# Antibody variants against a Methylobacterium PHA regulator domain

The starting design is an antibody Fv modelled against the PHA accumulation regulator DNA-binding N-terminal domain-containing protein from Methylobacterium.

Target sequence: MPRKKPQPILQLRRYAGSRLYDPDSKTYISAEDLQRFRMEGHRISVRDVETGQDVTEACINYRIH

Starting design: VH: EVQLVQSGAEVKKPGSSVKVSCKASGGTFSKHAISWVRQAPGQGLEWMGVIILILDEIDYAQKFQGRVTITADESTSTAYMELSSLRSEDTAVYYCAREGEAGPPISIQYWGQGTLVTVSS VL: NFMLTQPHSVSESPGKTVTISCTRSSGKIEYAGVQWYQQRPGSAPTTVIYEDKKRPSGVPDRFSGSIDSSSNSASLTISGLKTEDEADYYCQSLDLSNGYLVFGGGTKLTVL

Co-folded model of the target and the binder:
């Protein structure tokens, strides 16, 4: 089997400081799910609903700890 | 089709506790927010709190902090709301409500039938 | 924390159009979105509008929602009023900072 092709970007929303939501699957994403998606090669993008800011790095790096 | 079925009406004495159940069918139980909302006779809707199992998150409205406990049992797809130190002002219909598939911000789409809790001596 | 302010009551004749307002006191209403619930006497609420203007399956298209960013308000508009539309209507929005749901005080619609 050839190398796994790049996954589409998971475009997530964040609100209430920590709640991650996937509008495509219409469900919340746990910190465990986020880590699993990263390990599976998914590209992640997280945008804060209140500020409109890209918070991807904060969500990925902070949750590791 | 999502359905929320609540436990039956209860009559309680002041100072006691009540625990209302809300069994969900259809949909994915753990991945959606379930809120509790009450309505005193002739009054409006009042949000009490929410549980989101997949996030391991439970939040309470400030008014009820310390008296309300929201739990859930994923294996039975049932949420619970317990209100302690009951007073006559707690007489109300208590609703569970699940967010819809449209997603966040939280939008309630499914309502339980309501549970009347009457607090009288 | 914020409040959602609705008129206490509105009335209109069958076949006409009514608009129920919902004004948010702080935080931008368009970011959090607005839901509308209908509650007939003795019944549980039902959702008639979610995400500002979307209708759940089974809600007739004479129910519509809108947002006015300049006044920080939402509106529920019901056209072709029927006597069965007589109910209490609640708006609801979200506090994006803490995740709390906030309901408006409710509006009693009378169809004369």
């Amino acid at each position: 089997m050839p190398r796994k092709k790049p996954q589409p970007i998971l475009q997530l929303r964040r609100y209430a400081g920590s709640r991650l939501y996937d509008p495509d699957s219409k469900t919340y994403i746990s910190a465990e799910d986020l880590q699993r998606f990263r390990m599976e090669g998914h590209r992640i993008s997280v945008r804060d609903v209140e500020t409109g800011q890209d918070v991807t790095e904060a969500c990925i790096n902070y949750r590791i700890h | 089709e999502v359905q929320l079925v609540q436990s039956g009406a209860e009559v309680k004495k002041p100072g006691s506790s009540v625990k209302v159940s809300c069994k969900a069918s259809g949909g994915t139980f753990s991945k959606h927010a379930i809120s509790w909302v009450r309505q005193a006779p002739g009054q409006g809707l009042e949000w009490m709190g929410v549980i989101i199992l997949i996030l391991d998150e439970i939040d309470y409205a400030q008014k009820f902090q310390g008296r309300v406990t929201i739990t859930a049992d994923e294996s039975t797809s049932t949420a619970y709301m317990e209100l302690s130190s009951l007073r006559s002002e707690d007489t109300a219909v208590y609703y569970c409500a699940r967010e819809g598939e449209a997603g966040p911000p939280i939008s309630i789409q499914y309502w339980g039938q309501g549970t009347l809790v009457t607090v009288s001596s | 924390n914020f409040m959602l302010t609705q008129p206490h009551s509105v009335s209109e004749s069958p076949g006409k159009t009514v608009t129920i307002s919902c004004t948010r006191s702080s935080g931008k209403i368009e970011y959090a979105g607005v839901q509308w619930y209908q509650q007939r006497p003795g019944s549980a609420p039902t959702t008639v509008i979610y995400e500002d203007k979307k209708r759940p399956s089974g809600v007739p298209d004479r129910f519509s929602g809108s947002i006015d960013s300049s006044s920080n308000s939402a509106s529920l508009t019901i056209s072709g009023l029927k006597t069965e539309d007589e109910a209490d209507y609640y708006c609801q929005s979200l506090d994006l900072s803490n995740g709390y749901l906030v309901f408006g005080g409710g509006t009693k619609l009378t169809v004369l």

Binder residues are labelled heavy or light, and numbering is sequential along each chain. In CDR-H2, heavy Ile52, Ile54 and Leu55 gather around target Tyr28, while heavy Glu57 and Asp59 form salt bridges with target Arg19. In CDR-H3, heavy Glu99 hydrogen bonds to target Tyr28, and the loop tip meets target Tyr21. CDR-L3 covers target Tyr15, Ala16, Val49 and Glu50.

All structures and outcomes here are computed predictions, and real binding may differ.

## The CDR3 loops and the CDR-H2 patch

If heavy P104E and light S97W are introduced, binding is predicted to weaken. Heavy Pro104 rests against target Tyr21, and light Ser97 grazes target Ala16 and Glu50. The variant cannot be placed reliably, so lost proline packing and crowding by tryptophan are only possible explanations.

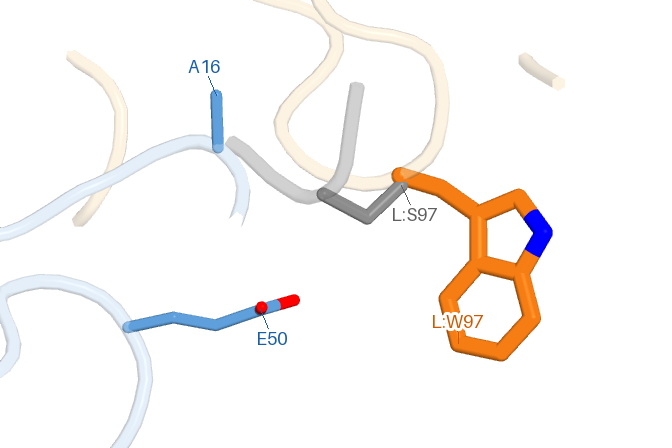
Light S97W is overlaid on the parent pose, with the old side chain gray, the new one orange, and target Ala16 and Glu50 blue. Dashes in these pictures mark polar contacts in a single prediction; some don't hold up in repeat predictions, and the text doesn't count them.

Scoring heavy V50E with heavy L55E suggests poorer predicted binding. Heavy Leu55 lies against target Arg19 and Tyr28, while heavy Val50 just reaches that arginine. The new pose is uncertain, but two more carboxylates may be unwelcome in an already acidic loop.

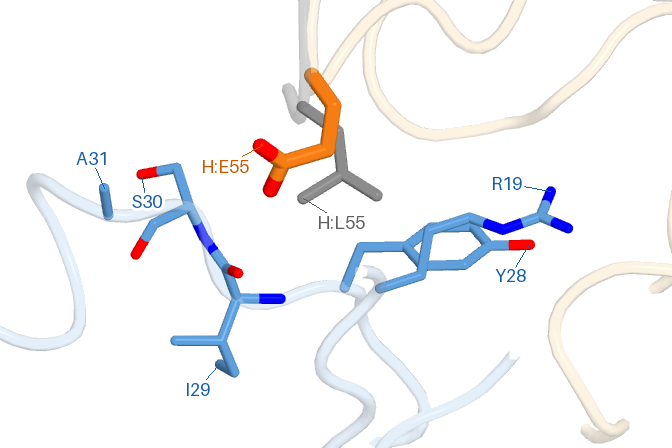
Heavy L55E is shown with target Arg19, Tyr28, Ile29 and Ser30.

The variant with heavy I106Y and light L96V is expected to bind about as tightly as the parent sequence. Heavy Ile106 only brushes target Tyr15, Arg19 and Tyr28. Light Leu96 contacts target Val49 and Glu50 and shares a backbone hydrogen bond with target Ala16. Valine could keep that bond, though no dependable pose confirms it.

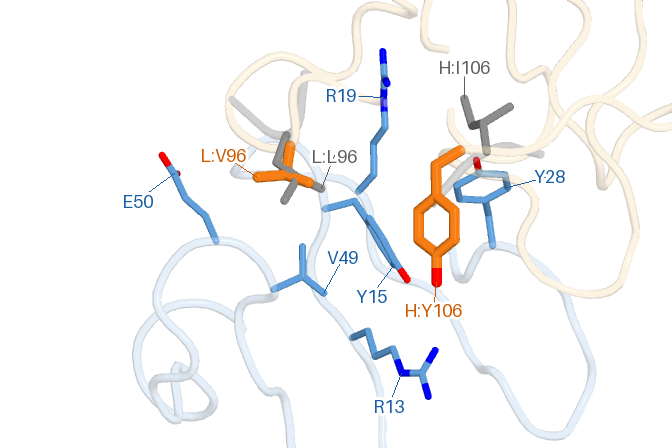
Light L96V and heavy I106Y appear with target Tyr15, Arg19, Tyr28, Val49 and Glu50.

If heavy L55F and light L96N are introduced, predicted binding stays about the same. Phenylalanine covers target Arg19 and Tyr28 as leucine does. Light Asn96 hydrogen bonds to the backbone of target Ala16 and still touches target Glu50, but loses target Val49. Gains elsewhere, including a salt bridge from light Glu51 to target Arg13, bring no net benefit, and the parent sequence is kept.

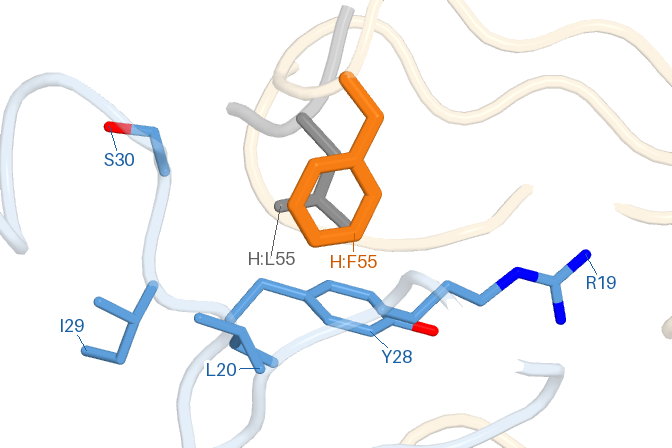
Heavy L55F is shown with target Arg19, Leu20, Tyr28 and Ser30.

Scoring heavy I52F with heavy E99P suggests poorer modelled binding. Both original residues contact target Tyr28, and heavy Ile52 also meets target Arg19. Proline cannot supply glutamate's side-chain hydrogen bond, and phenylalanine may be too bulky, but the variant's geometry is unresolved.

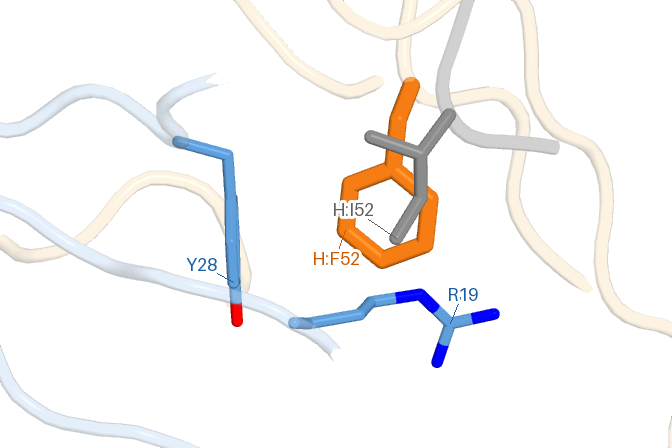
Heavy I52F appears beside target Arg19 and Tyr28.

The variant with heavy E99N and E101R is predicted to bind less tightly than the parent sequence. It shortens a hydrogen-bonding partner of target Tyr28 and reverses a charge near target Lys26. Repulsion from that lysine is plausible, although there is no trustworthy pose to check.

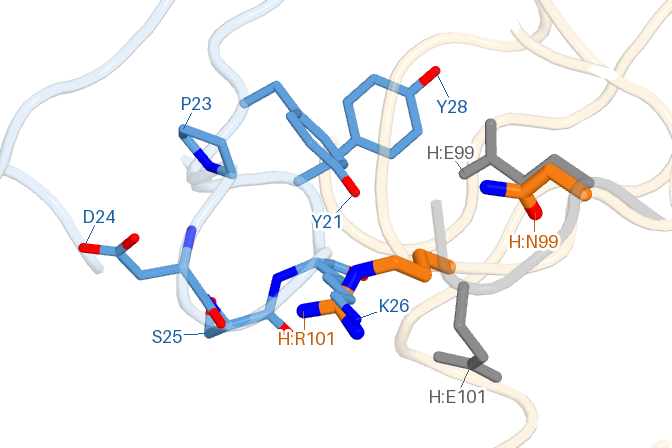
Heavy E99N and E101R are overlaid on the parent pose near target Tyr21, Lys26 and Tyr28.

If heavy E101T and light G99E are introduced, binding is expected to weaken. Heavy Glu101 skims target Lys26, and light Gly99 skims target Ala16 and Arg19. The new contacts are uncertain, but the pair may remove a useful charge while adding a side chain where space is short.

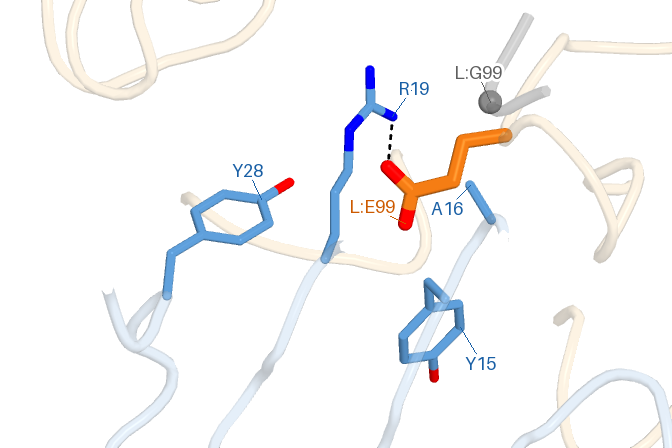
Light G99E is shown with target Tyr15, Ala16, Arg19 and Tyr28.

Scoring heavy I52N with light N98D points to poorer predicted binding. Heavy Ile52 offers a nonpolar surface to target Arg19 and Tyr28, whereas light Asn98 makes only glancing contact with target Ala16 and Arg19. Asparagine may replace that surface poorly, though the variant has no clear placement.

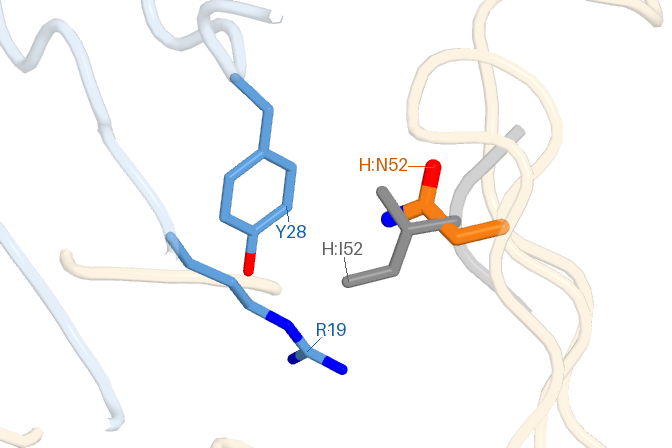
Heavy I52N appears with target Arg19 and Tyr28.

## The heavy-chain rim at target Thr27 and Arg19

The variant with heavy K31R and E57L is predicted to bind far more tightly than the parent sequence, and both edits are carried forward. Heavy Leu57 still lies against target Arg19 but gives up glutamate's salt bridge. Heavy Arg31 only grazes target Thr27 and Tyr28, where lysine packs against the threonine. Heavy Ile52 also loses its contact with target Arg19, as does light Leu94 with target Tyr15.

These contacts do not explain the large gain. Leucine may cover the arginine without the cost of stripping water from a carboxylate, but neither edit is tested alone.

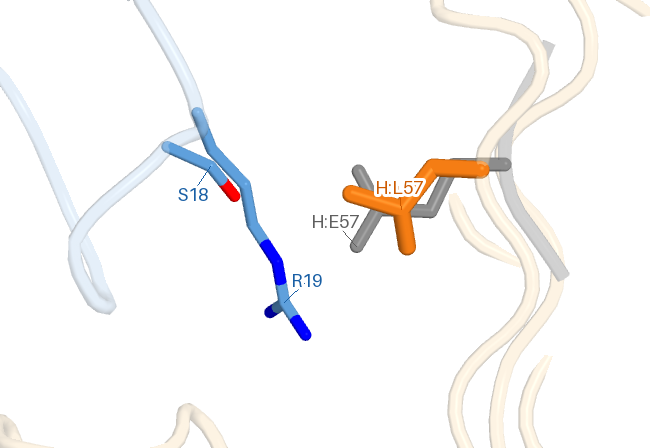
Heavy E57L is shown with target Ser18 and Arg19.

## CDR-H3 and the target tyrosines

If heavy A33G and P105Y are introduced, predicted binding improves, and both join the parent sequence. Beforehand, heavy Pro105 sits against target Tyr15 and Tyr28, and heavy Ala33 brushes the latter. Neither replacement keeps a consistent target contact. Instead, heavy Glu101 gains a salt bridge to target Lys26 and heavy Ile52 returns to target Arg19, while heavy Glu99 leaves target Tyr28. The benefit may therefore come indirectly, through loop rearrangement.

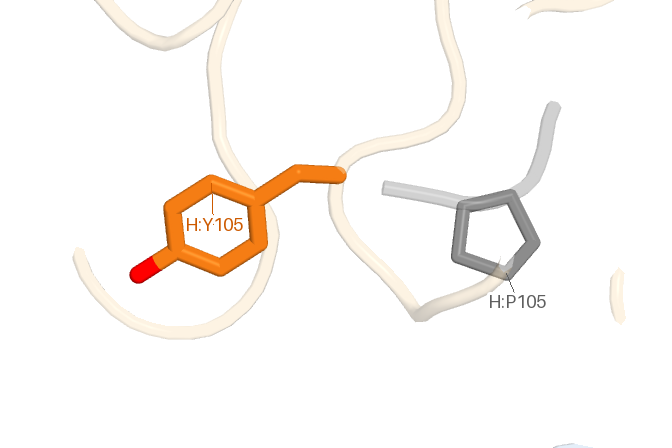
Heavy P105Y is shown with the old binder laid onto the new pose and no target residue close enough to draw.

Scoring heavy A102P with heavy G103P suggests better predicted binding, and this pair is also kept. Heavy Ala102 contacts target Tyr21, Thr27 and Tyr28 and bonds to the backbone of target Lys26, whereas proline there settles against target Tyr21 and Pro23. At heavy position 103, the backbone hydrogen bond moves from target Tyr15 to Arg13, and the new ring packs against target Arg13, Tyr15 and Tyr21. Heavy Arg31 also gains hydrogen bonds to the backbone of target Tyr28. Prolines pack well against aromatic rings and stiffen loops, and either effect could contribute.

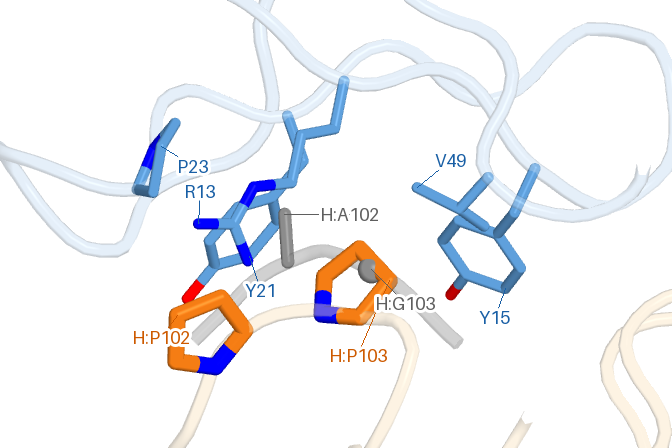
Heavy A102P and G103P appear with target Arg13, Tyr15, Tyr21 and Pro23, with the old binder laid onto the new pose.

## CDR-L3 and the neighboring heavy loops

The variant with light N98V and G99Y is expected to bind far less tightly than the parent sequence. Light Tyr99 reaches target Tyr15 and hydrogen bonds to target Ala16 and Glu50. However, the backbone bonds from light position 98 to target Arg19 and from light Leu96 to target Ala16 disappear, as does the bond from heavy Glu99 to target Tyr28. The tyrosine may win its contacts by displacing the loop.

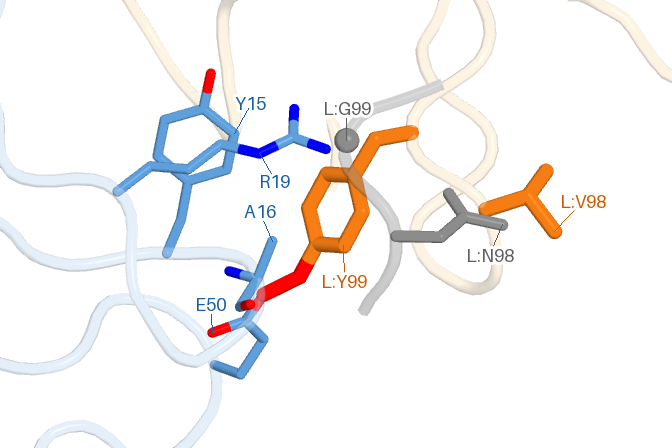
Light N98V and G99Y are shown with target Tyr15, Ala16, Arg19 and Glu50.

If heavy P103F and light G99Y are introduced, modelled binding weakens. Phenylalanine meets target Tyr15 and Val49 but gives up proline's hold on target Arg13 and Tyr21, and heavy Pro102 leaves target Pro23. Light Tyr99 again bonds to target Glu50, apparently without making up the difference.

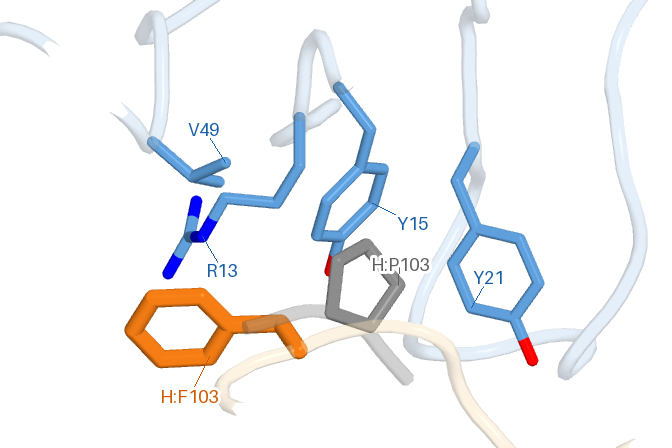
Heavy P103F appears with target Arg13, Tyr15, Tyr21 and Val49.

Scoring heavy P103L with light L94P suggests much poorer predicted binding. Heavy Leu103 contacts target Tyr21 and Tyr28, abandoning target Arg13 and Tyr15. Light Pro94 also loses leucine's contact with target Tyr15, so uncovering that ring may be part of the cost.

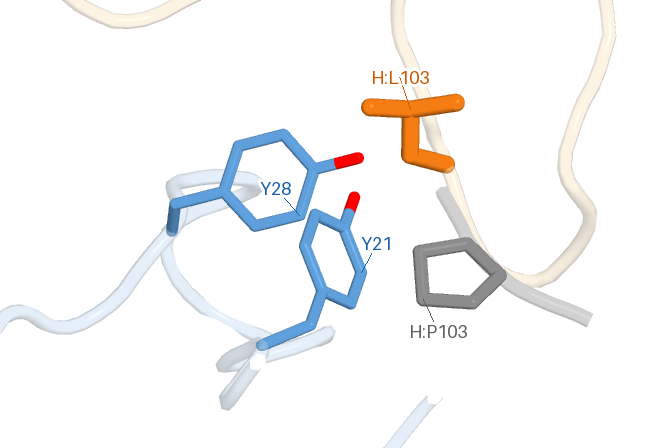
Heavy P103L is shown with target Tyr21 and Tyr28, with the old binder laid onto the new pose.

The variant with heavy D59Y and G100Q is computed to bind about as tightly as the parent sequence, and is not kept. Tyrosine trades a salt bridge with target Arg19 for a faint contact, and heavy position 100 goes from grazing target Lys26 to grazing target Tyr21. The salt bridge seems dispensable in this pairing.

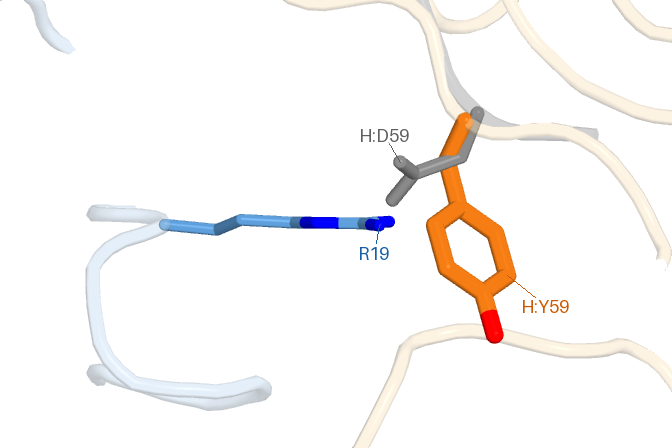
Heavy D59Y appears beside target Arg19.

If light S97Y and G99E are introduced, binding is predicted to weaken greatly. Both small original residues skim target Ala16, with the serine also near target Glu50. Larger side chains may crowd this turn, though no reliable pose shows it.

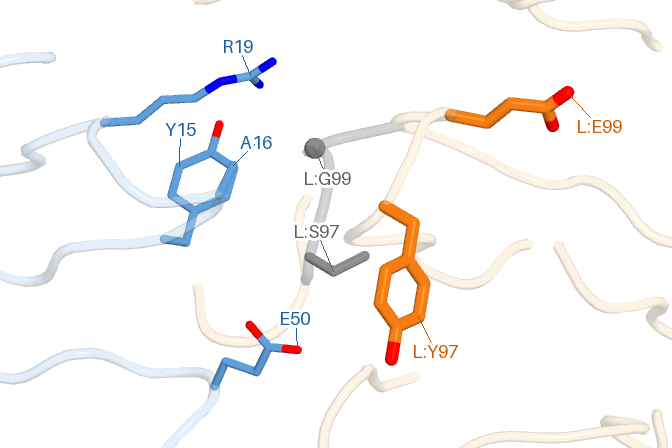
Light S97Y and G99E are overlaid on the parent pose with target Tyr15, Ala16, Arg19 and Glu50.

## The whole interface

The best design carries heavy K31R, A33G, E57L, A102P, G103P and P105Y, and is predicted to bind far better than the start.

Final design: VH: EVQLVQSGAEVKKPGSSVKVSCKASGGTFSRHGISWVRQAPGQGLEWMGVIILILDLIDYAQKFQGRVTITADESTSTAYMELSSLRSEDTAVYYCAREGEPPPYISIQYWGQGTLVTVSS VL: NFMLTQPHSVSESPGKTVTISCTRSSGKIEYAGVQWYQQRPGSAPTTVIYEDKKRPSGVPDRFSGSIDSSSNSASLTISGLKTEDEADYYCQSLDLSNGYLVFGGGTKLTVL

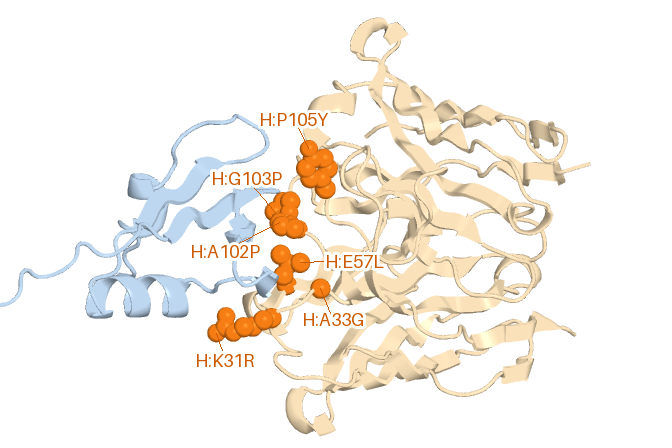
The final complex shows the target in pale blue, the binder in pale orange and the changed side chains as orange spheres.

The predictions favor nonpolar side chains at heavy positions 52, 54, 55 and 57 over target Arg19 and Tyr28, and prolines at heavy 102 and 103 against target Arg13, Tyr15, Tyr21 and Pro23. Polar contacts surround this core: heavy Arg31 pairs with target Asp33 despite nearby target Arg36, heavy Glu101 pairs with target Lys26, and heavy Glu99 again bonds to target Tyr28. In CDR-L3, the favored arrangement keeps light Leu94 on target Tyr15, with backbone bonds from light 96 and 98 to target Ala16 and Arg19. Light 96 appears to tolerate valine or asparagine.

The predictions disfavor enlarging light Ser97 or Gly99, adding acids to CDR-H2, and replacing heavy Ile52, Glu99, Glu101 or Pro103. Because every variant pairs its edits, each preference for a single position remains an inference.